Q: What is the target, and where is the site?

A: It is PhoB, the phosphate regulon transcriptional regulatory protein of Anaeromyxobacter, possibly just one domain of it. The site is a mostly helical surface bordered by strands and loops.

Q: The target sequence is: MGASGSRAGLRIVVIDDDADLRELLVEVLRRMGHAVIGLPAQAGVFQLADLPPADVWVVDHRLPGRLGGEVIRAVHDAPSRHHPVLVGMSGDEHAEEAFRRAGADVFLRKPFEPARLVAAIEAALARRRAAS

The starting binder is this nanobody: EVQLVESGGGLVQPGGSLRLSCAASGFTFSSYVMGWFRQAPGQEREFVAWISRSGRYTYYSDSAKGRFTISRDNAKNTVYLQMNSLKPEDTGVYFCAKPDYNPGSFRPGWSWGQGTQVTVSS

Co-folded model of the target and the binder:
């Protein structure tokens, strides 16, 4: 079992067709102690029931066969004891509103330094703890 | 068989520079994130830097940011670490690292080289 321990780490799913960015983000987040899965955004593969539960979702806007906001909305609306942190990312400035309407907590405009994603996740988690 | 061979270490004065190289073989180098770690005597290996497959994206530890630059040349199967403004705290053995990919696994393993010694002293 890879993920365990209080404060040790979170379960994070990163969905992006850009393997260059996706796989770096996975390694960065794993180095921080998180249990991370990176998924290419294959059309027809994203059924909510097939995705593992996670504490954080990082989702690119343009995915084969659907938009990232649709994935964010599906996760946002799913019944859950814990509301995951939902992060949208895109090179398309027009995607920010779509992600916000879908329920994303954070939007990151590509290109961005991977450290900025780390900081955004930490800030969003801190806000969730303060609101609880 | 995966092989990672580090070179370029040596003795340097504080404020000096070194460029480390890691020659890789036995795998499709351009398909992997690559990284550098280091180990001071009596310490655990600590993260220094990651670089994406294409080299477009990088990520640094706090101690390396602003002083070190990771780069790669996929045609030569080589990853580099340019170290500037070196401090005695940078002394240690520097290791090249390759993640062992399993996309469905939350915790993959690592492959390491033998390391190259960097010593920063006056």
């Amino acid at each position: 079992m890879g993920a365990s321990g209080s404060r040790a780490g979170l379960r994070i799913v990163v969905i992006d067709d850009d393997a260059d960015l996706r796989e770096l983000l996975v390694e960065v987040l794993r180095r921080m102690g998180h249990a991370v899965i990176g998924l290419p955004a294959q059309a027809g593969v994203f059924q909510l029931a097939d995705l593992p539960p996670a504490d954080v979702w990082v989702v690119d806007h343009r995915l084969p066969g659907r938009l990232g906001g649709e994935v964010i909305r599906a996760v946002h609306d799913a019944p859950s004891r814990h509301h995951p942190v939902l992060v949208g990312m895109s090179g398309d400035e027009h995607a920010e509103e779509a992600f916000r309407r879908a329920g994303a907590d954070v939007f990151l405009r590509k290109p961005f330094e991977p450290a900025r994603l780390v900081a955004a996740i930490e800030a969003a988690l801190a806000r969730r703890r303060a609101a609880s | 068989e995966v092989q990672l061979v580090e070179s370029g270490g040596g003795l340097v004065q504080p404020g000096g520079s070194l460029r480390l190289s890691c020659a890789a073989s036995g795998f499709t180098f351009s398909s992997y994130v690559m990284g550098w770690f280091r180990q001071a005597p009596g310490q655990e290996r600590e993260f220094v830097a990651w670089i994406s497959r294409s080299g477009r994206y990088t990520y640094y530890s706090d101690s390396a940011k602003g002083r070190f630059t990771i780069s790669r040349d996929n045609a030569k199967n080589t990853v580099y670490l340019q170290m500037n403004s070196l401090k005695p705290e940078d002394t240690g053995v520097y290791f090249c690292a390759k993640p062992d990919y399993n996309p469905g696994s939350f915790r993959p393993g690592w492959s390491w080289g033998q390391g190259t010694q960097v010593t920063v002293s006056s």

How does it sit on the target?

A: All structures and outcomes here are computed, not measured. Numbering is sequential along each chain rather than by an antibody scheme. The binder's CDR2 loop surrounds target D20 and covers L21, L24 and V28. CDR1 meets the same helix, framework residues F37 and F47 rest against target R31, and CDR3 reaches the target strand at A35 to I37.

Q: Call the best design so far the template. What does the mutation W110H in CDR3 do?

A: It is predicted to be beneficial, and this candidate becomes the template. Both side chains only graze target E27, and binder Y101 loses its hydrogen bond and packing with target E23, so the contacts do not explain the gain.

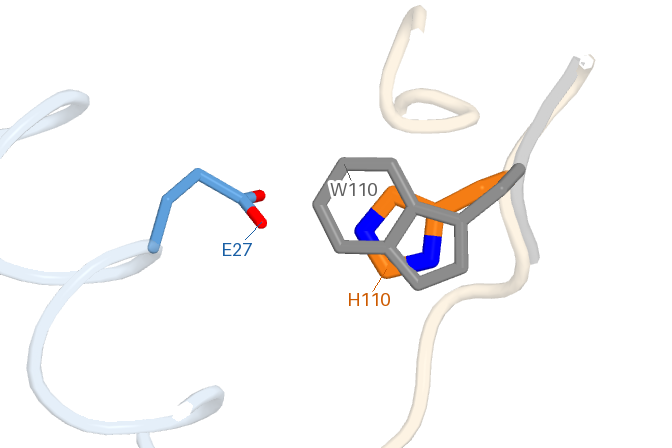
W110H is shown beside target E27, with the old side chain gray, the new one orange and target residues blue. Only one of the repeated predictions is pictured each time, with dashes for its possible hydrogen bonds; the text follows the consensus of the predictions, so the two can differ.

Q: What about Y57N in CDR2?

A: That is expected to hurt, so Y57 stays. Its ring lies across target D20, L21 and L24, whereas the asparagine candidate cannot be placed reliably. A small polar group probably covers those leucines poorly.

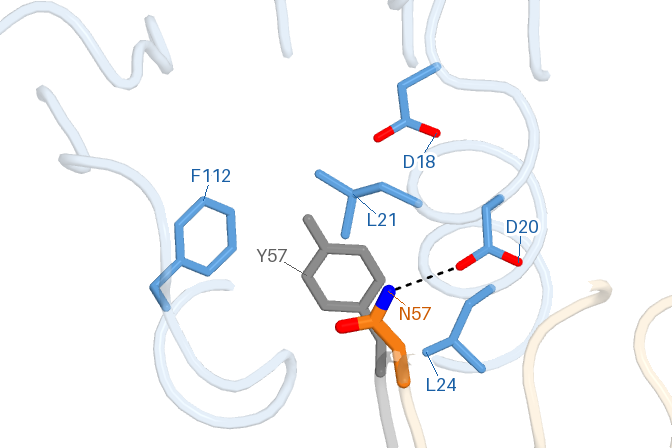
Y57N is shown with target D18, D20, L21, L24 and F112.

Q: And G104F in CDR3?

A: It is predicted to be deleterious and is dropped. Glycine brushes target I37, while phenylalanine finds no lasting partner. The loop may need glycine's flexibility.

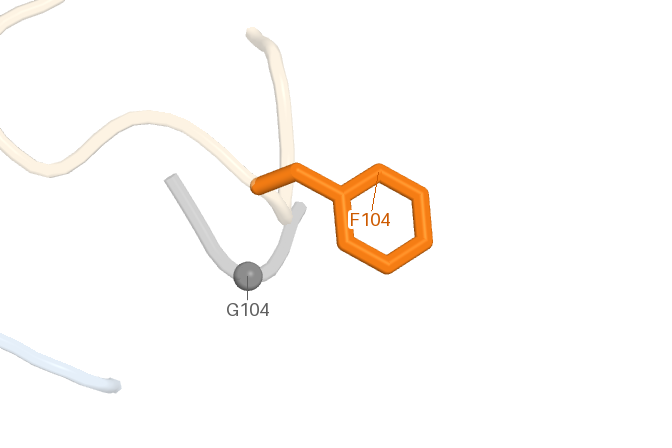
G104F is shown with the old binder overlaid on the new pose and no target residue close enough to draw.

Q: How does S54H in CDR2 fare?

A: It is expected to hurt badly. S54 hydrogen-bonds to target D20 through both backbone and side chain, and with histidine the binding arrangement becomes uncertain. A compact hydroxyl likely fits this carboxylate better than a ring does.

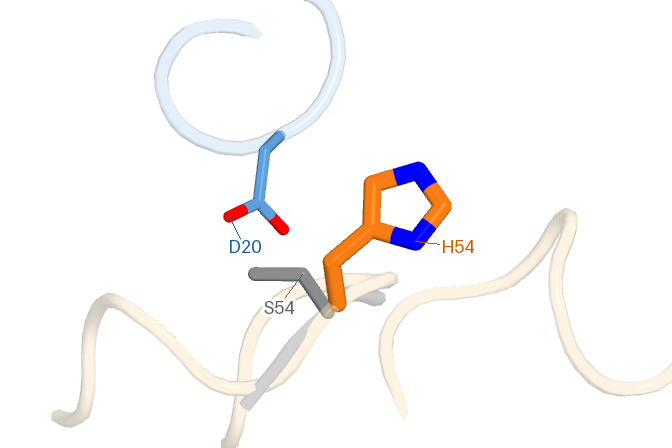
S54H is shown beside target D20.

Q: What if CDR2 takes R56N and Y57V together?

A: The pair is predicted to be strongly deleterious. In this template R56 only skims target D20, while Y57 covers D20, L21 and L24. The candidate has no dependable placement. Losing the ring again is a plausible cause, but the mutations' effects cannot be separated.

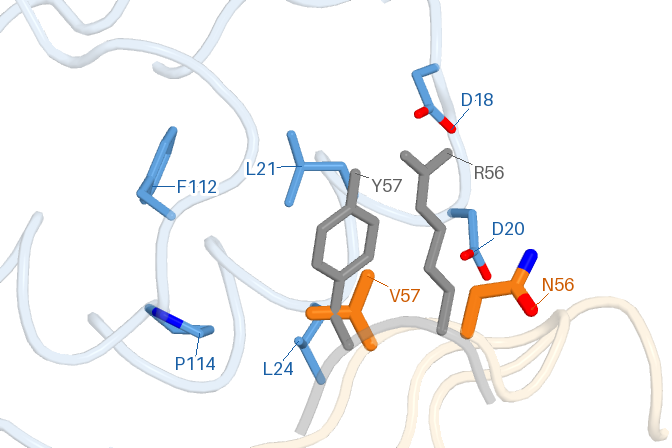
R56N and Y57V are shown with target residues including D20, L21 and L24.

Q: And R53H in CDR2 with R107N in CDR3?

A: Together they are expected to help greatly, and both enter the template. H53 keeps arginine's packing against target A19 and D20 and its backbone hydrogen bond to D20, but rests against E23 instead of forming a salt bridge. Neither residue at binder position 107 holds a target contact, and binder Y59 loses touch with target P114. This candidate alone cannot apportion the credit.

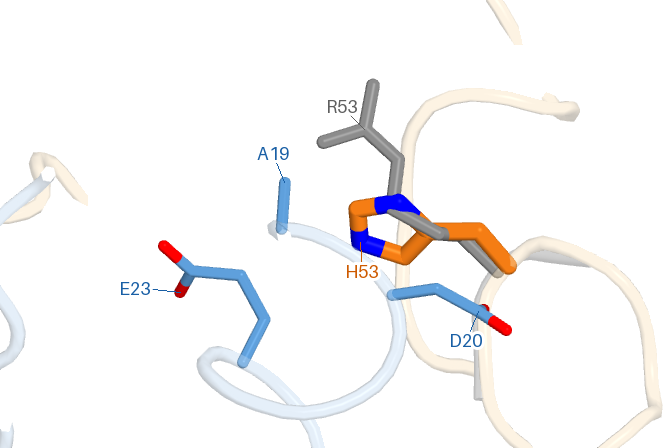
R53H is shown with target A19, D20 and E23.

Q: What happens with the reversal H53R, keeping N107?

A: It is predicted to be deleterious, so H53 stays. Arginine regains the salt bridge to target E23 and keeps the backbone bond to D20, but lacks histidine's packing. Position 53 therefore seems to contribute to the earlier gain. A salt bridge need not pay for desolvating and ordering a long side chain.

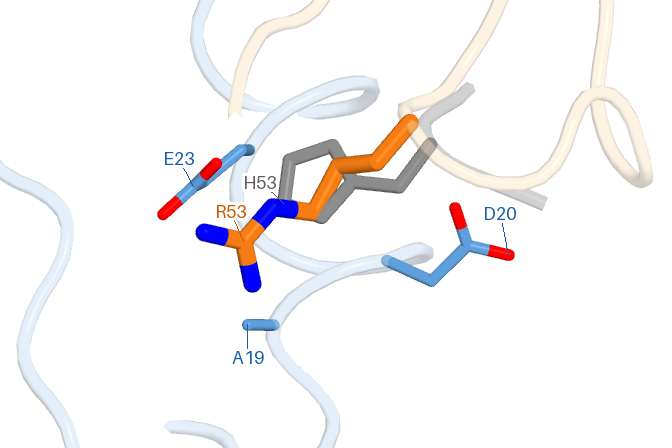
H53R is shown with target A19, D20 and E23.

Q: What does S52I in CDR2 do?

A: It is expected to hurt severely. Serine nestles against target D20 and L24 and hydrogen-bonds to D20, while isoleucine leaves no trustworthy model of the complex. It cannot make that bond and probably crowds the space.

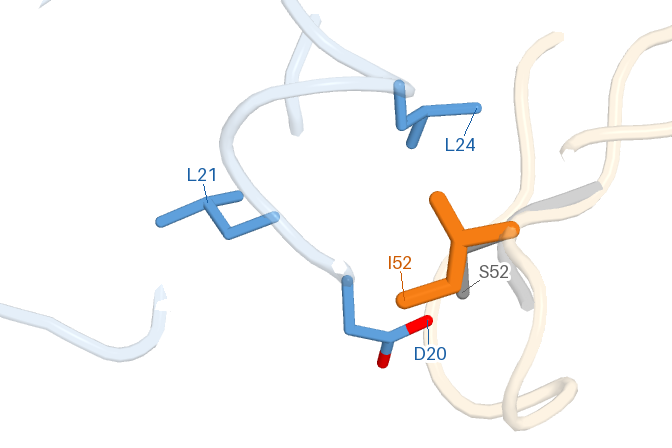
S52I is overlaid on the earlier design's pose, with target D20, L21 and L24.

Q: How about S105G in CDR3?

A: The prediction is strongly deleterious. The backbone hydrogen bond from S105 to target R30 gives way to glancing contacts with R30, V36 and I37. Glycine may loosen the loop shape that presents this bond.

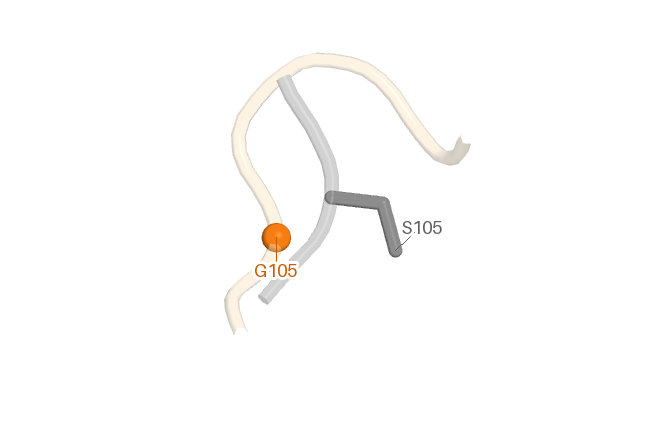
S105G is shown with no target residue near enough to draw.

Q: And S105Y?

A: This is expected to hurt too, so serine remains. The backbone bond to target R30 survives, leaving the decline unexplained by the contacts.

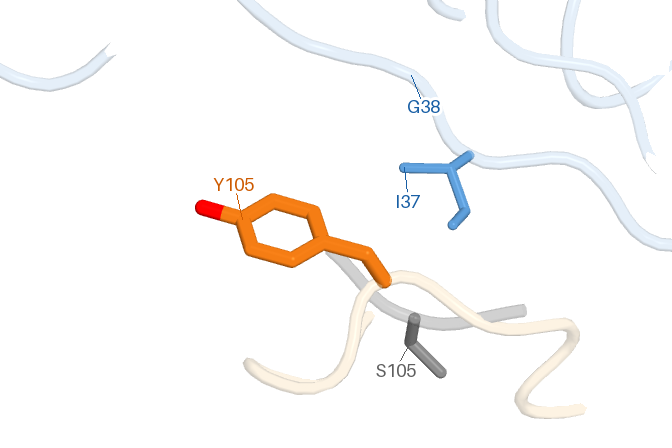
S105Y is shown with target I37 and G38.

Q: What comes of V33Y in CDR1?

A: A strongly deleterious effect is predicted. Valine fits against target E23, L24 and E27, but with tyrosine the binder has no convincing position. The ring is probably too large to sit so close to the helix.

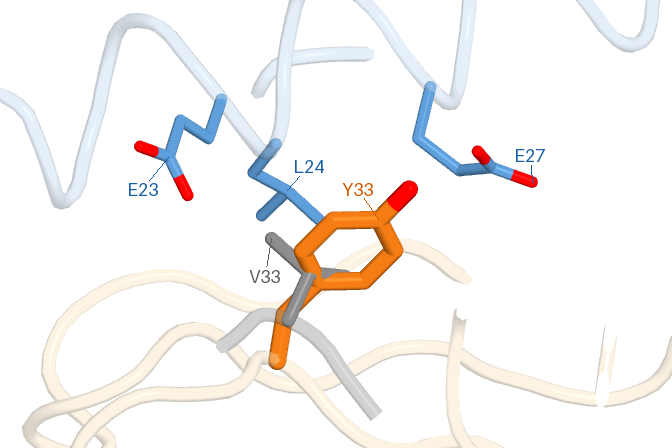
V33Y is shown with target E23, L24 and E27.

Q: Back in CDR3, what about H110Y?

A: It is predicted to be beneficial and joins the template. Where histidine hardly reaches target E27, tyrosine hydrogen-bonds to E27 and R31 and lies against R31. Its hydroxyl-tipped ring appears to suit these neighboring charged residues.

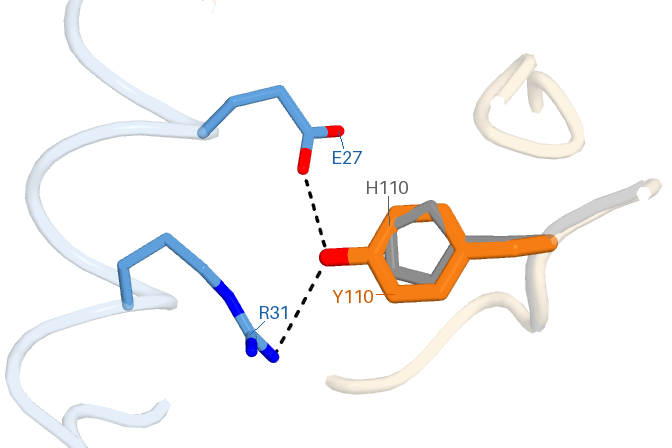
H110Y is shown with target E27 and R31.

Q: And V33L in CDR1 combined with F106L in CDR3?

A: That candidate is expected to hurt considerably and is set aside. L33 loses valine's contact with target L24. F106 spans target R11, A35, V36, I37 and P52, with a backbone hydrogen bond to R30, whereas L106 keeps only A35 and V36. Binder W50 shifts from target R31 to L24, and binder H53 and P99 lose their packing with target E23 and E27, respectively. Shape seems to matter beyond hydrophobicity, though either mutation could be responsible.

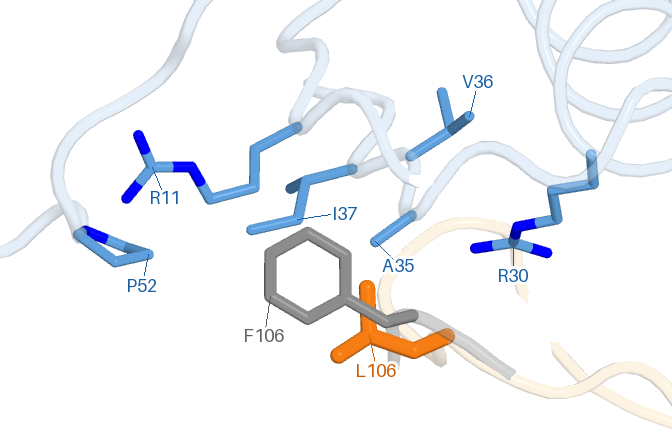
F106L is shown with target R11, R30, A35, V36, I37 and P52.

Q: What does P108T in CDR3 change?

A: It is predicted to be neutral, and the template keeps proline. Both residues lean on target R30. Binder F106 loses its backbone bond to R30 and binder Y110 its packing against target R31, without evident net cost.

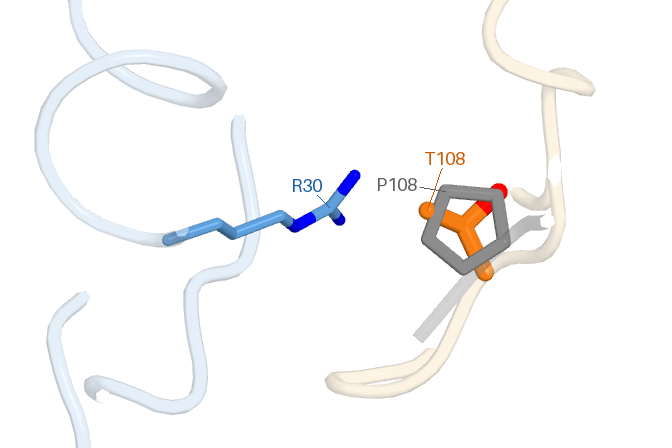
P108T is shown beside target R30.

Q: How does H53A in CDR2 compare?

A: It is expected to make little difference, so H53 is retained. Alanine gives up packing with target A19, D20 and E23 but keeps the backbone bond to D20. Histidine's advantage over arginine may thus owe more to removing arginine than to the ring's own contacts.

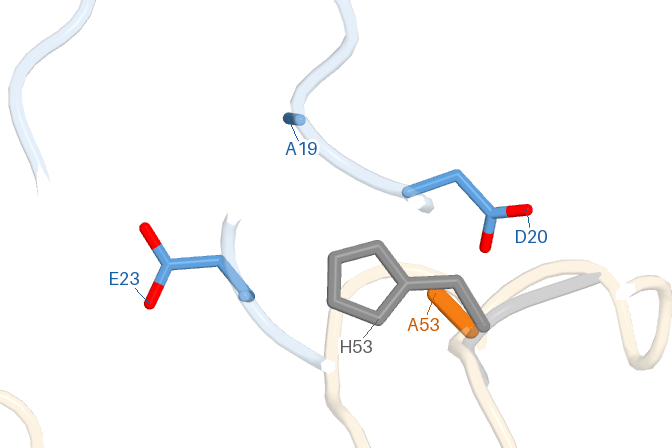
H53A is shown with target A19, D20 and E23.

Q: And P103H in CDR3?

A: The prediction is neutral, and it is not adopted. Proline has no persistent target contact and histidine merely brushes target G38 and P40, suggesting a peripheral position.

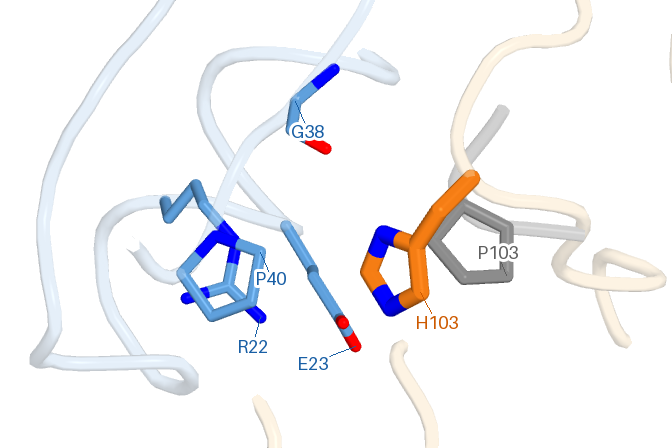
P103H is shown with target R22, E23, G38 and P40.

Q: What about S52W in CDR2?

A: It is predicted to be highly deleterious. Serine's hydrogen bond to target D20 and snug fit by L24 give way to an uncertain pose. As with isoleucine, added bulk and a missing hydroxyl are the likely causes.

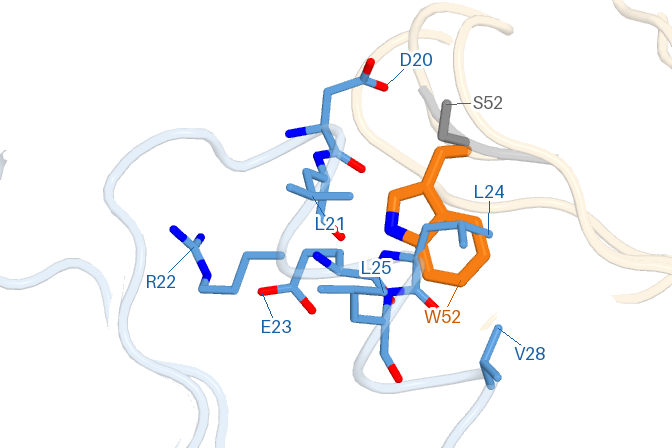
S52W is overlaid on the earlier design's pose, with target residues including D20, L21 and L24.

Q: Which design is best overall?

A: The template carrying R53H, R107N and W110Y, the last reached by way of histidine. It is predicted to be far better than the start, with moderate confidence in its modelled interface. Its sequence is: EVQLVESGGGLVQPGGSLRLSCAASGFTFSSYVMGWFRQAPGQEREFVAWISHSGRYTYYSDSAKGRFTISRDNAKNTVYLQMNSLKPEDTGVYFCAKPDYNPGSFNPGYSWGQGTQVTVSS

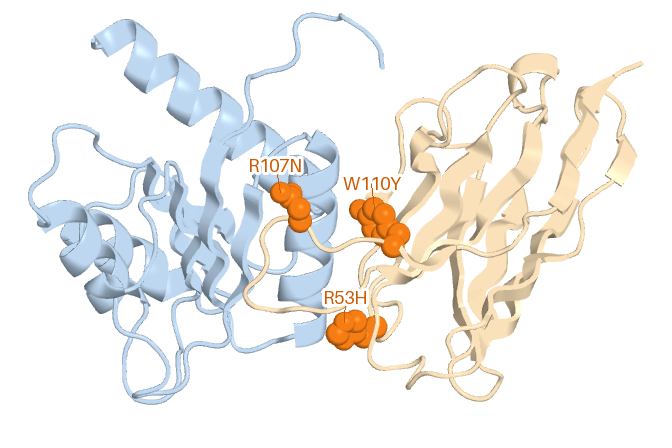
The final complex is shown with the target pale blue, the binder pale orange and side chains that differ from the start as orange spheres.

Q: So what does this target want from a binder?

A: The predictions favor small hydrogen-bonding side chains at binder positions 52 and 54 around target D20, an aromatic Y57 over target L21 and L24, and a compact V33 against the helix. In CDR3 they favor tyrosine at 110 to engage target E27 and R31, with G104 and S105 preserved. Binder F106 covers the target strand broadly, although its contribution is not isolated.

Histidine or alanine serves at binder position 53, and positions 103 and 108 tolerate the mutations tried. N107 is carried along without a clear role. The predictions argue against arginine at 53, bulky replacements at 33, 52, 54 or 104, glycine or tyrosine at 105, and giving up the ring at 57.